# Side-chain substitutions in a minibinder against a bacterial CoA binding protein

The site on this bacterial CoA binding protein poses a problem of mixed charge. Its loops carry several aspartates and an arginine, while its helices place another aspartate and several lysines alongside a glutamine and a few nonpolar side chains. A charged binder residue that complements one neighbour can therefore repel the next. The starting design is a 73-residue minibinder that meets this surface with two helices.

Target sequence: MTTIAIAFDEAAWIDWTLDRPRRIAVVGLSNREDRDSYKASLYLHESGYEIVPVNPGYSSVMGLKCYPSLHDVPGAVDIVNLFQRPDRVPASVEAAIVLQPKLIWMQLDIVHKQAADQARKAGIGVVMDRCIKIEHQKKLAN

Starting binder sequence: MSEEKERRREALREIQEILEDEIRAFVDSMRKIVMEEAKEIGANLKQVDLFFSLLEARLLKKLRKVFRALKKQ

Predicted complex (target, then binder):
Amino acid sequence: MTTIAIAFDEAAWIDWTLDRPRRIAVVGLSNREDRDSYKASLYLHESGYEIVPVNPGYSSVMGLKCYPSLHDVPGAVDIVNLFQRPDRVPASVEAAIVLQPKLIWMQLDIVHKQAADQARKAGIGVVMDRCIKIEHQKKLAN
Amino acid sequence: MSEEKERRREALREIQEILEDEIRAFVDSMRKIVMEEAKEIGANLKQVDLFFSLLEARLLKKLRKVFRALKKQ
Repeated sequence: MTTIAIAFDEAAWIDWTLDRPRRIAVVGLSNREDRDSYKASLYLHESGYEIVPVNPGYSSVMGLKCYPSLHDVPGAVDIVNLFQRPDRVPASVEAAIVLQPKLIWMQLDIVHKQAADQARKAGIGVVMDRCIKIEHQKKLAN
Repeated sequence: MSEEKERRREALREIQEILEDEIRAFVDSMRKIVMEEAKEIGANLKQVDLFFSLLEARLLKKLRKVFRALKKQ
């Protein structure tokens, strides 16, 4: 049986992400507070989401244990959020597929159609070129 | 030629990073000022905050488009 429900459109995945707090592994989460990855992750953390930082350069971020890779993340995550340049995305998607999240979310200006197709074939939803923080703000501002 | 193109791309990445940082700082400065005024007059803080997040995202997207084009030369 092929689960074509994974062709679930971006709007539906965005709604799913925002309807309640999720456990999110954030790849490329910077320890610098002025970076997009830090600001977006802090916003979600303060909104009740469970943030799991993933960055080989740090042992902690935002006061949370930071894992060197997705392979090191304990337990299941709902979403893998990527803050990496498009050329790094294929490797991160391959690692994310092993973890089996429901959704891979590539942030603003991060687009990789081939990696997205690979994730979808593995039954994983994809959102590209969107900021989780902005989508959450849109929902609250209504 | 190949080495020259790589040096040019690296310089463009560095310039782009600086400009992105300046955009973030500028938008954050404006956000802080307007949010403080909005709070004093009882305006919708969520709408103001959203506006600045959208402004920042739009400015960064436009900047990145320009630099993608420059890096393709």

All structures and outcomes here come from computational prediction, and none is measured in an assay. Each step makes one substitution in the binder and is compared with the parent, the best design up to that point.

Step 1. With Lys61→Arg, predicted affinity is flat. The lysine, on binder helix 2, forms salt bridges with target Asp109 and Asp129, and arginine keeps both. Either cation appears to suit this pair of acidic loop residues, and the parent retains lysine.

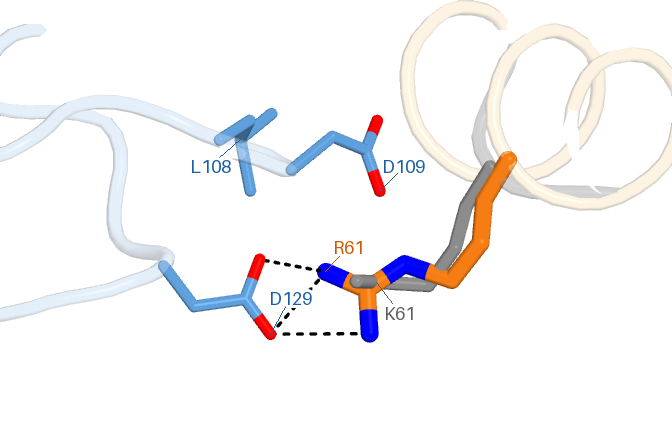
Lys61→Arg beside target Leu108, Asp109 and Asp129, with the old side chain in gray, the new one in orange and target residues in blue. These views use one predicted model apiece and draw its polar contacts as dashes; the text follows the consensus of the predictions, so the two can differ.

Step 2. The predicted effect of Lys62→Pro on binding is strongly detrimental. Lys62 makes no persistent contact with the target, yet the variant cannot be placed with confidence. Proline lacks a backbone amide hydrogen and probably distorts helix 2 right beside the salt bridges of binder Lys61. The substitution is discarded.

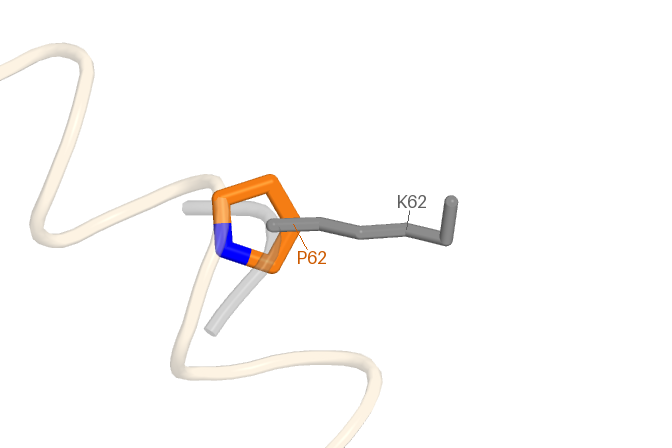
Lys62→Pro, with no target residue near enough to be drawn.

Step 3. After Glu56→Gln, the binder is predicted to hold the target much more tightly than the parent does. The helix 2 glutamate pairs with target Lys39 but also sits close to the like charge of target Asp36. Glutamine gives up the salt bridge and hydrogen-bonds to Asp36. Elsewhere, binder Asp21 is no longer close to target Asp34, and binder Arg64 loses its bridge to Asp36. Replacing a repulsion with a hydrogen bond plausibly outweighs the lost ion pairs. This variant becomes the parent.

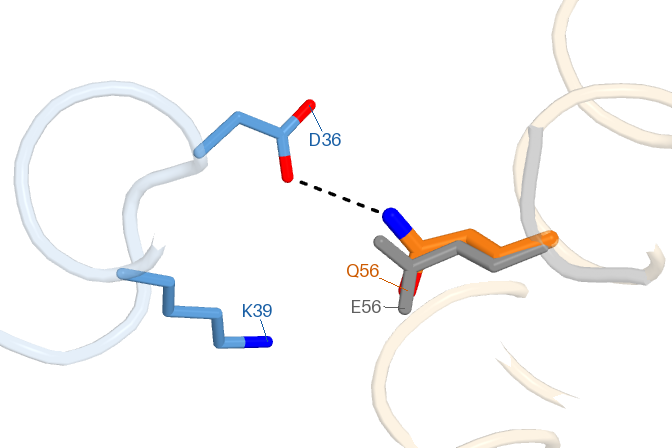
Glu56→Gln with target Asp36 and Lys39.

Step 4. Introducing Ser53→Asp brings a steep decline in predicted binding. The helix 2 serine rests against target Ile134 and hydrogen-bonds to target Gln137, whereas the aspartate variant has no reliable binding mode. A larger, charged group is probably hard to accommodate against isoleucine, where it would have to shed water. Serine stays.

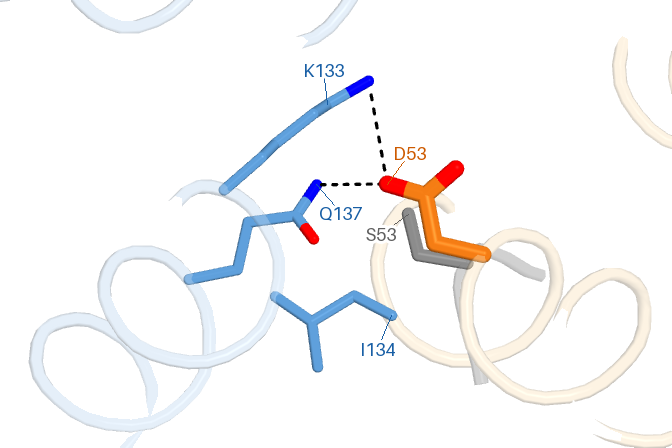
Ser53→Asp with target Lys133, Ile134 and Gln137.

Step 5. After Leu50→Glu, the binder is expected to show a large loss in affinity relative to the parent. Leucine, on helix 2, lies against target Gln137 and Lys138, and with glutamate the complex is no longer confidently modelled. Although the nearby lysine offers a potential ion pair, the result suggests that leucine's fit against these side chains matters more. The parent is unchanged.

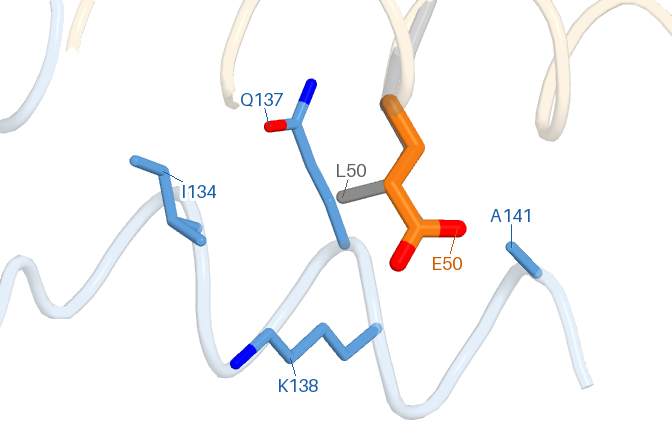
Leu50→Glu, overlaid on the parent's pose, with target Ile134, Gln137, Lys138 and Ala141.

Step 6. With Asp49→Leu, computed affinity stays level. The helix 2 aspartate hydrogen-bonds to target Gln137, which leucine only grazes. Binder Asp28 also loses its salt bridge to target Lys39, while binder Arg13 is no longer near the like charge of target Arg85. The hydrogen bond seems dispensable, though these other changes may offset one another. Aspartate is retained.

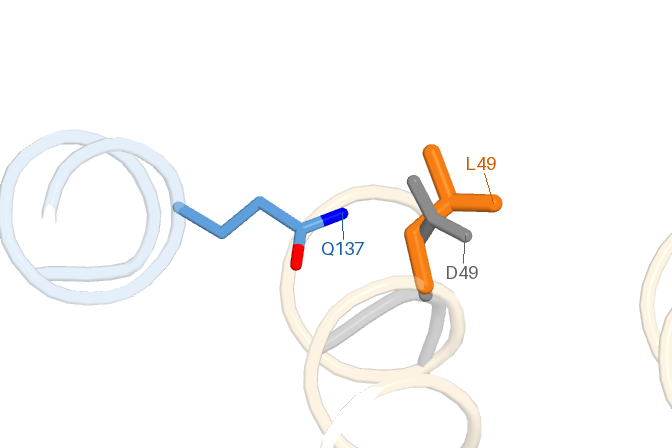
Asp49→Leu with target Gln137.

Step 7. The modelled effect of Leu60→Asn on binding is highly unfavorable. This helix 2 leucine only brushes target Asp36. Asparagine makes marginal contact with Asp36 and target Asp109, and the hydrogen bond from binder Gln56 to Asp36 disappears. Leucine may support the local geometry that this bond needs, and it also favors a helix more than asparagine does. It remains in place.

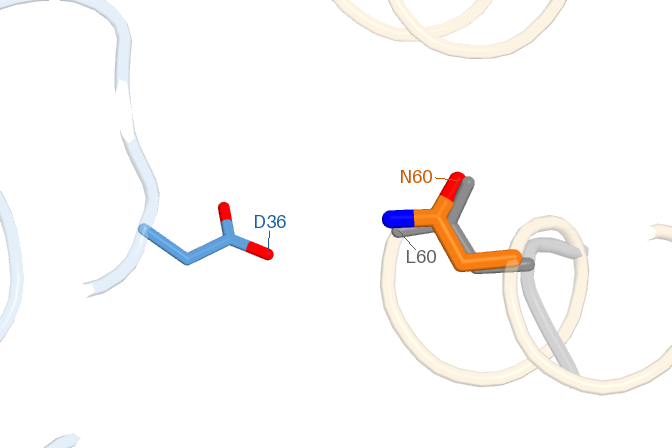
Leu60→Asn with target Asp36.

Step 8. After Asp49→Thr, the binder is predicted to hold the target about as tightly as the parent does. The hydrogen bond to target Gln137 again gives way to a glancing contact. The changes at binder Arg13 and Asp28 seen in step 6 recur, and binder Gln47 no longer packs against target Ala141. Position 49 thus appears to tolerate acidic, nonpolar and small polar side chains. The substitution is not adopted.

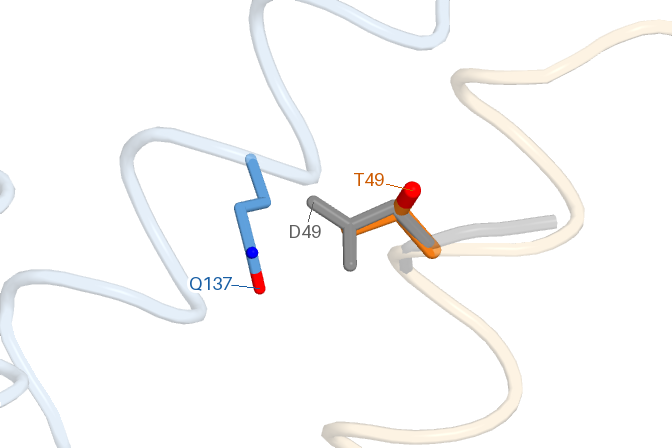
Asp49→Thr with target Gln137.

Step 9. Introducing Leu50→Gln produces a sharp fall in predicted binding. Where leucine packs against target Gln137 and Lys138, glutamine leaves the binder without a dependable placement. Because glutamine is neutral, charge alone is unlikely to explain the glutamate result. Both probably lack the nonpolar surface that leucine presents, and leucine is kept.

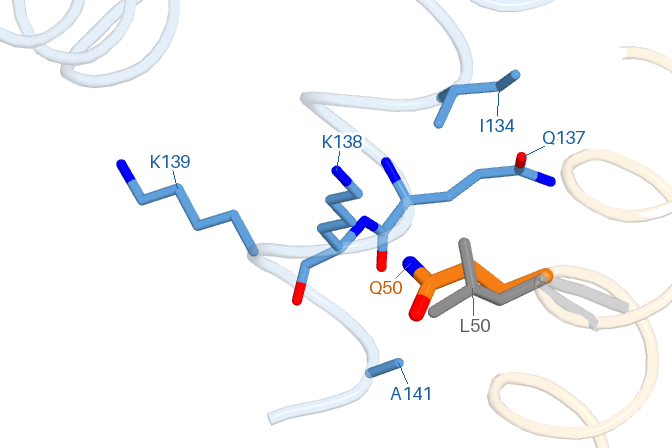
Leu50→Gln, overlaid on the parent's pose, with target Ile134, Gln137, Lys138, Lys139 and Ala141.

Step 10. After Lys61→Asn, the binder is expected to have far lower affinity than the parent. Asparagine is short and uncharged, so it cannot reproduce the salt bridges to target Asp109 and Asp129, and no confident complex emerges. Together with the tolerated arginine, this points to a need for a long, positive side chain. Lysine stays.

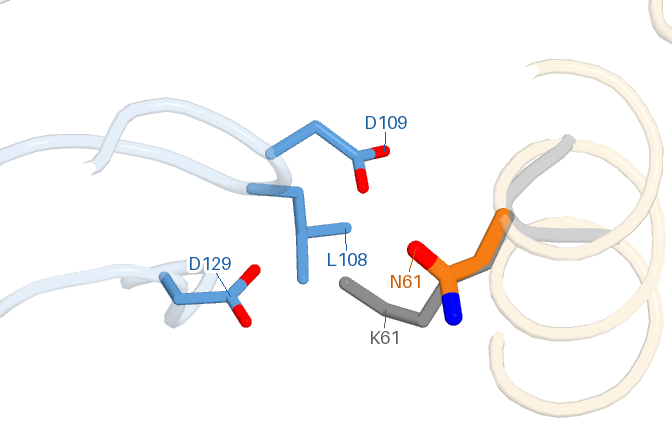
Lys61→Asn, overlaid on the parent's pose, with target Leu108, Asp109 and Asp129.

Step 11. With Arg64→Leu, predicted affinity drops sharply. The helix 2 arginine both packs against target Asp109 and forms a salt bridge with it, while the leucine variant has no well-defined docking. A hydrocarbon cannot compensate the carboxylate, which suggests that this acidic loop needs Arg64 as well as binder Lys61. The variant is set aside.

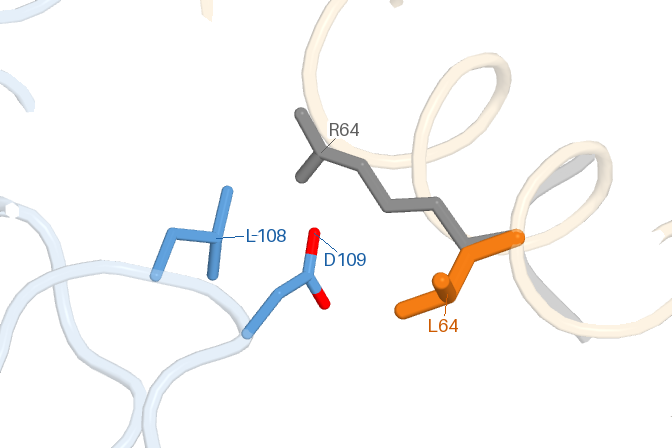
Arg64→Leu with target Leu108 and Asp109.

Step 12. The computed effect of Arg24→Asn on binding is detrimental. Arg24, on binder helix 1, packs and pairs with target Asp36, although it lies near the like charge of target Arg35. Asparagine makes only faint contacts with target Asp34, Asp36 and Lys39. The lost salt bridge and packing apparently cost more than the relief from repulsion returns, and arginine is retained.

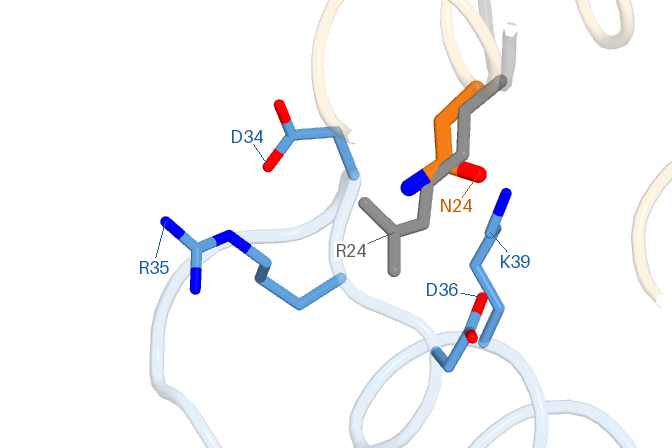
Arg24→Asn with target Asp34, Arg35, Asp36 and Lys39.

Step 13. After Arg68→Asn, the binder's predicted grip on the target is about the same as the parent's. Neither side chain at this helix 2 position keeps a stable contact with the target. The positive charge that seems important one turn earlier, at binder Arg64, appears unnecessary here. The parent is unchanged.

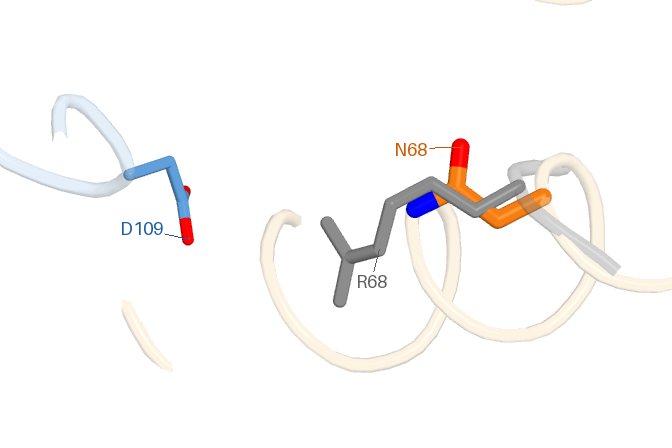
Arg68→Asn with target Asp109.

Step 14. Introducing Gln47→Lys gives an improvement in predicted binding. The helix 2 glutamine packs against target Ala141 and hydrogen-bonds to its backbone. Lysine makes only slight contact with that residue, and binder Arg31 comes near the like charge of target Lys133. These contacts do not explain the gain. Longer-range attraction to the target's nearby C-terminal carboxylate is one possibility. This variant becomes the parent.

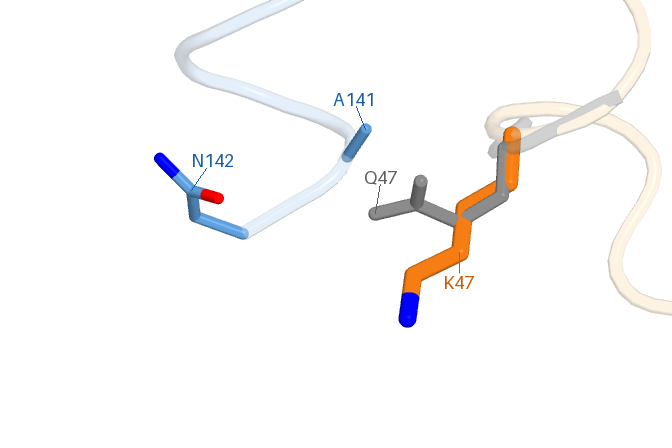
Gln47→Lys with target Ala141 and Asn142.

Step 15. After Leu50→Ile, the binder is expected to suffer a large loss in affinity relative to the parent. Leucine's packing against target Gln137 and Lys138 gives way to an uncertain binding mode. Isoleucine is just as large and nonpolar but branches closer to the backbone. Taken with glutamate and glutamine, this suggests that leucine's shape matters as well as its hydrophobicity. Leucine stays.

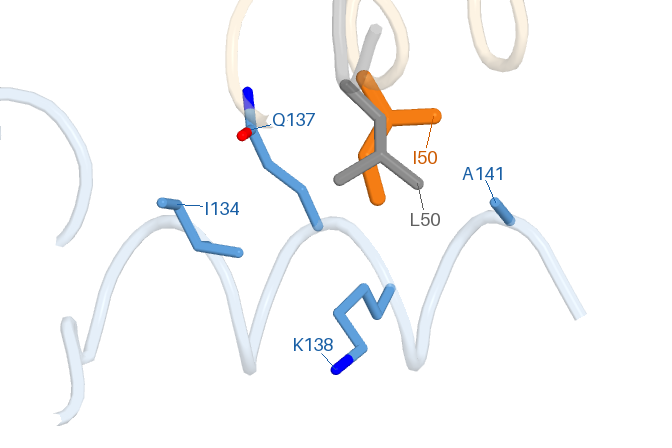
Leu50→Ile with target Ile134, Gln137, Lys138 and Ala141.

Step 16. With Lys61→Arg, now in a parent carrying Glu56→Gln/Gln47→Lys, predicted affinity is again flat. Arginine preserves the salt bridges to target Asp109 and Asp129, so the two cations appear interchangeable in both backgrounds. Lysine is retained.

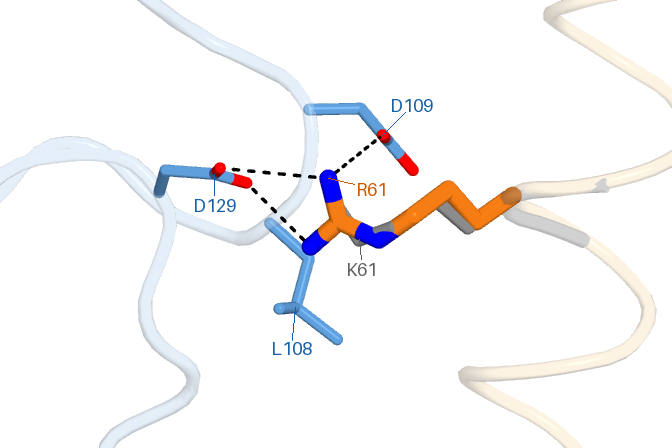
Lys61→Arg with target Leu108, Asp109 and Asp129.

Step 17. The predicted effect of Arg24→Gln on binding is severely detrimental. Arginine's salt bridge and packing with target Asp36 are replaced by marginal contacts with target Asp34, Asp36 and Lys39. Neither amide stands in for arginine, which implies a need for its charge and reach. The contacts do not show why this loss exceeds that with asparagine, and the parents differ. The substitution is discarded.

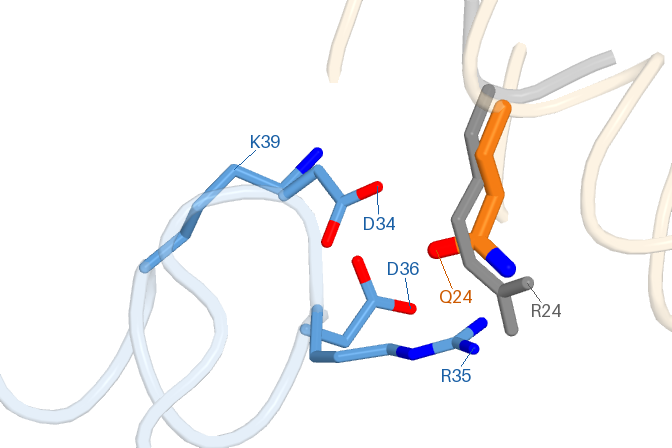
Arg24→Gln with target Asp34, Arg35, Asp36 and Lys39.

Step 18. After Lys47→Glu, the binder is predicted to hold the target much more loosely than the parent does. Both side chains merely skim target Ala141, so direct contacts offer no explanation. The charge reversal is consistent with an electrostatic preference for a cation near the end of the target chain. Lysine stays.

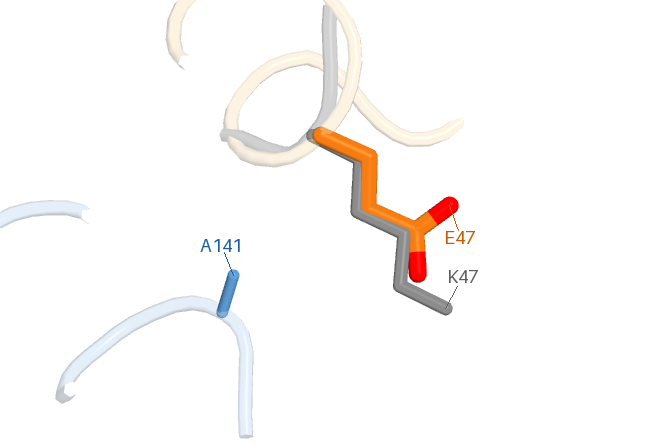
Lys47→Glu with target Ala141.

Step 19. Introducing Lys47→Leu leads to a decline in predicted binding. The light contact with target Ala141 disappears, and neighbouring binder Lys46 stops packing against target Leu140. Across position 47, the positive side chain fares best, the neutral ones worse and the negative one worst, which supports a charge effect without identifying its source. Lysine is kept.

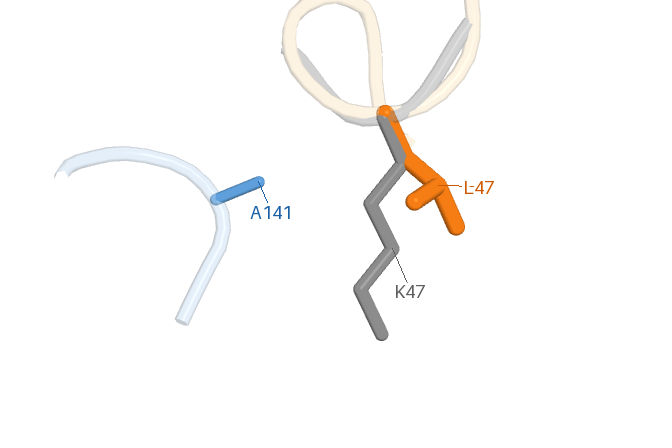
Lys47→Leu with target Ala141.

The best design overall is that of step 14, which carries Gln47→Lys/Glu56→Gln. Its interface is modelled with confidence, and its predicted binding is far better than that of the starting design.

Final binder sequence: MSEEKERRREALREIQEILEDEIRAFVDSMRKIVMEEAKEIGANLKKVDLFFSLLQARLLKKLRKVFRALKKQ

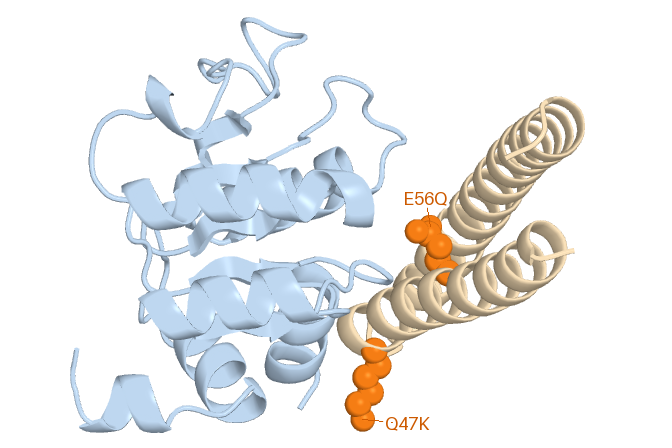
The final complex, with the target in pale blue, the binder in pale orange and the side chains that differ from the start as orange spheres.

For this target, the predictions favor a binder that complements the aspartates and fits closely against the C-terminal helix. Target Asp109 and Asp129 call for lysine or arginine at binder position 61, with Arg64 also engaging Asp109. Target Asp36 is best met by binder Arg24 and a neutral hydrogen-bonding Gln56, with Leu60 kept nearby. Against target Ile134, Gln137 and Lys138, the preferred binder residues are the small, polar Ser53 and specifically leucine at position 50. Lysine is favored at binder position 47, while positions 49 and 68 accept the alternatives tried. The predictions argue against acidic residues at binder positions 47, 50, 53 and 56, against removing the positive charge at 24, 61 or 64, and against proline within helix 2, even where the side chain makes no lasting contact with the target.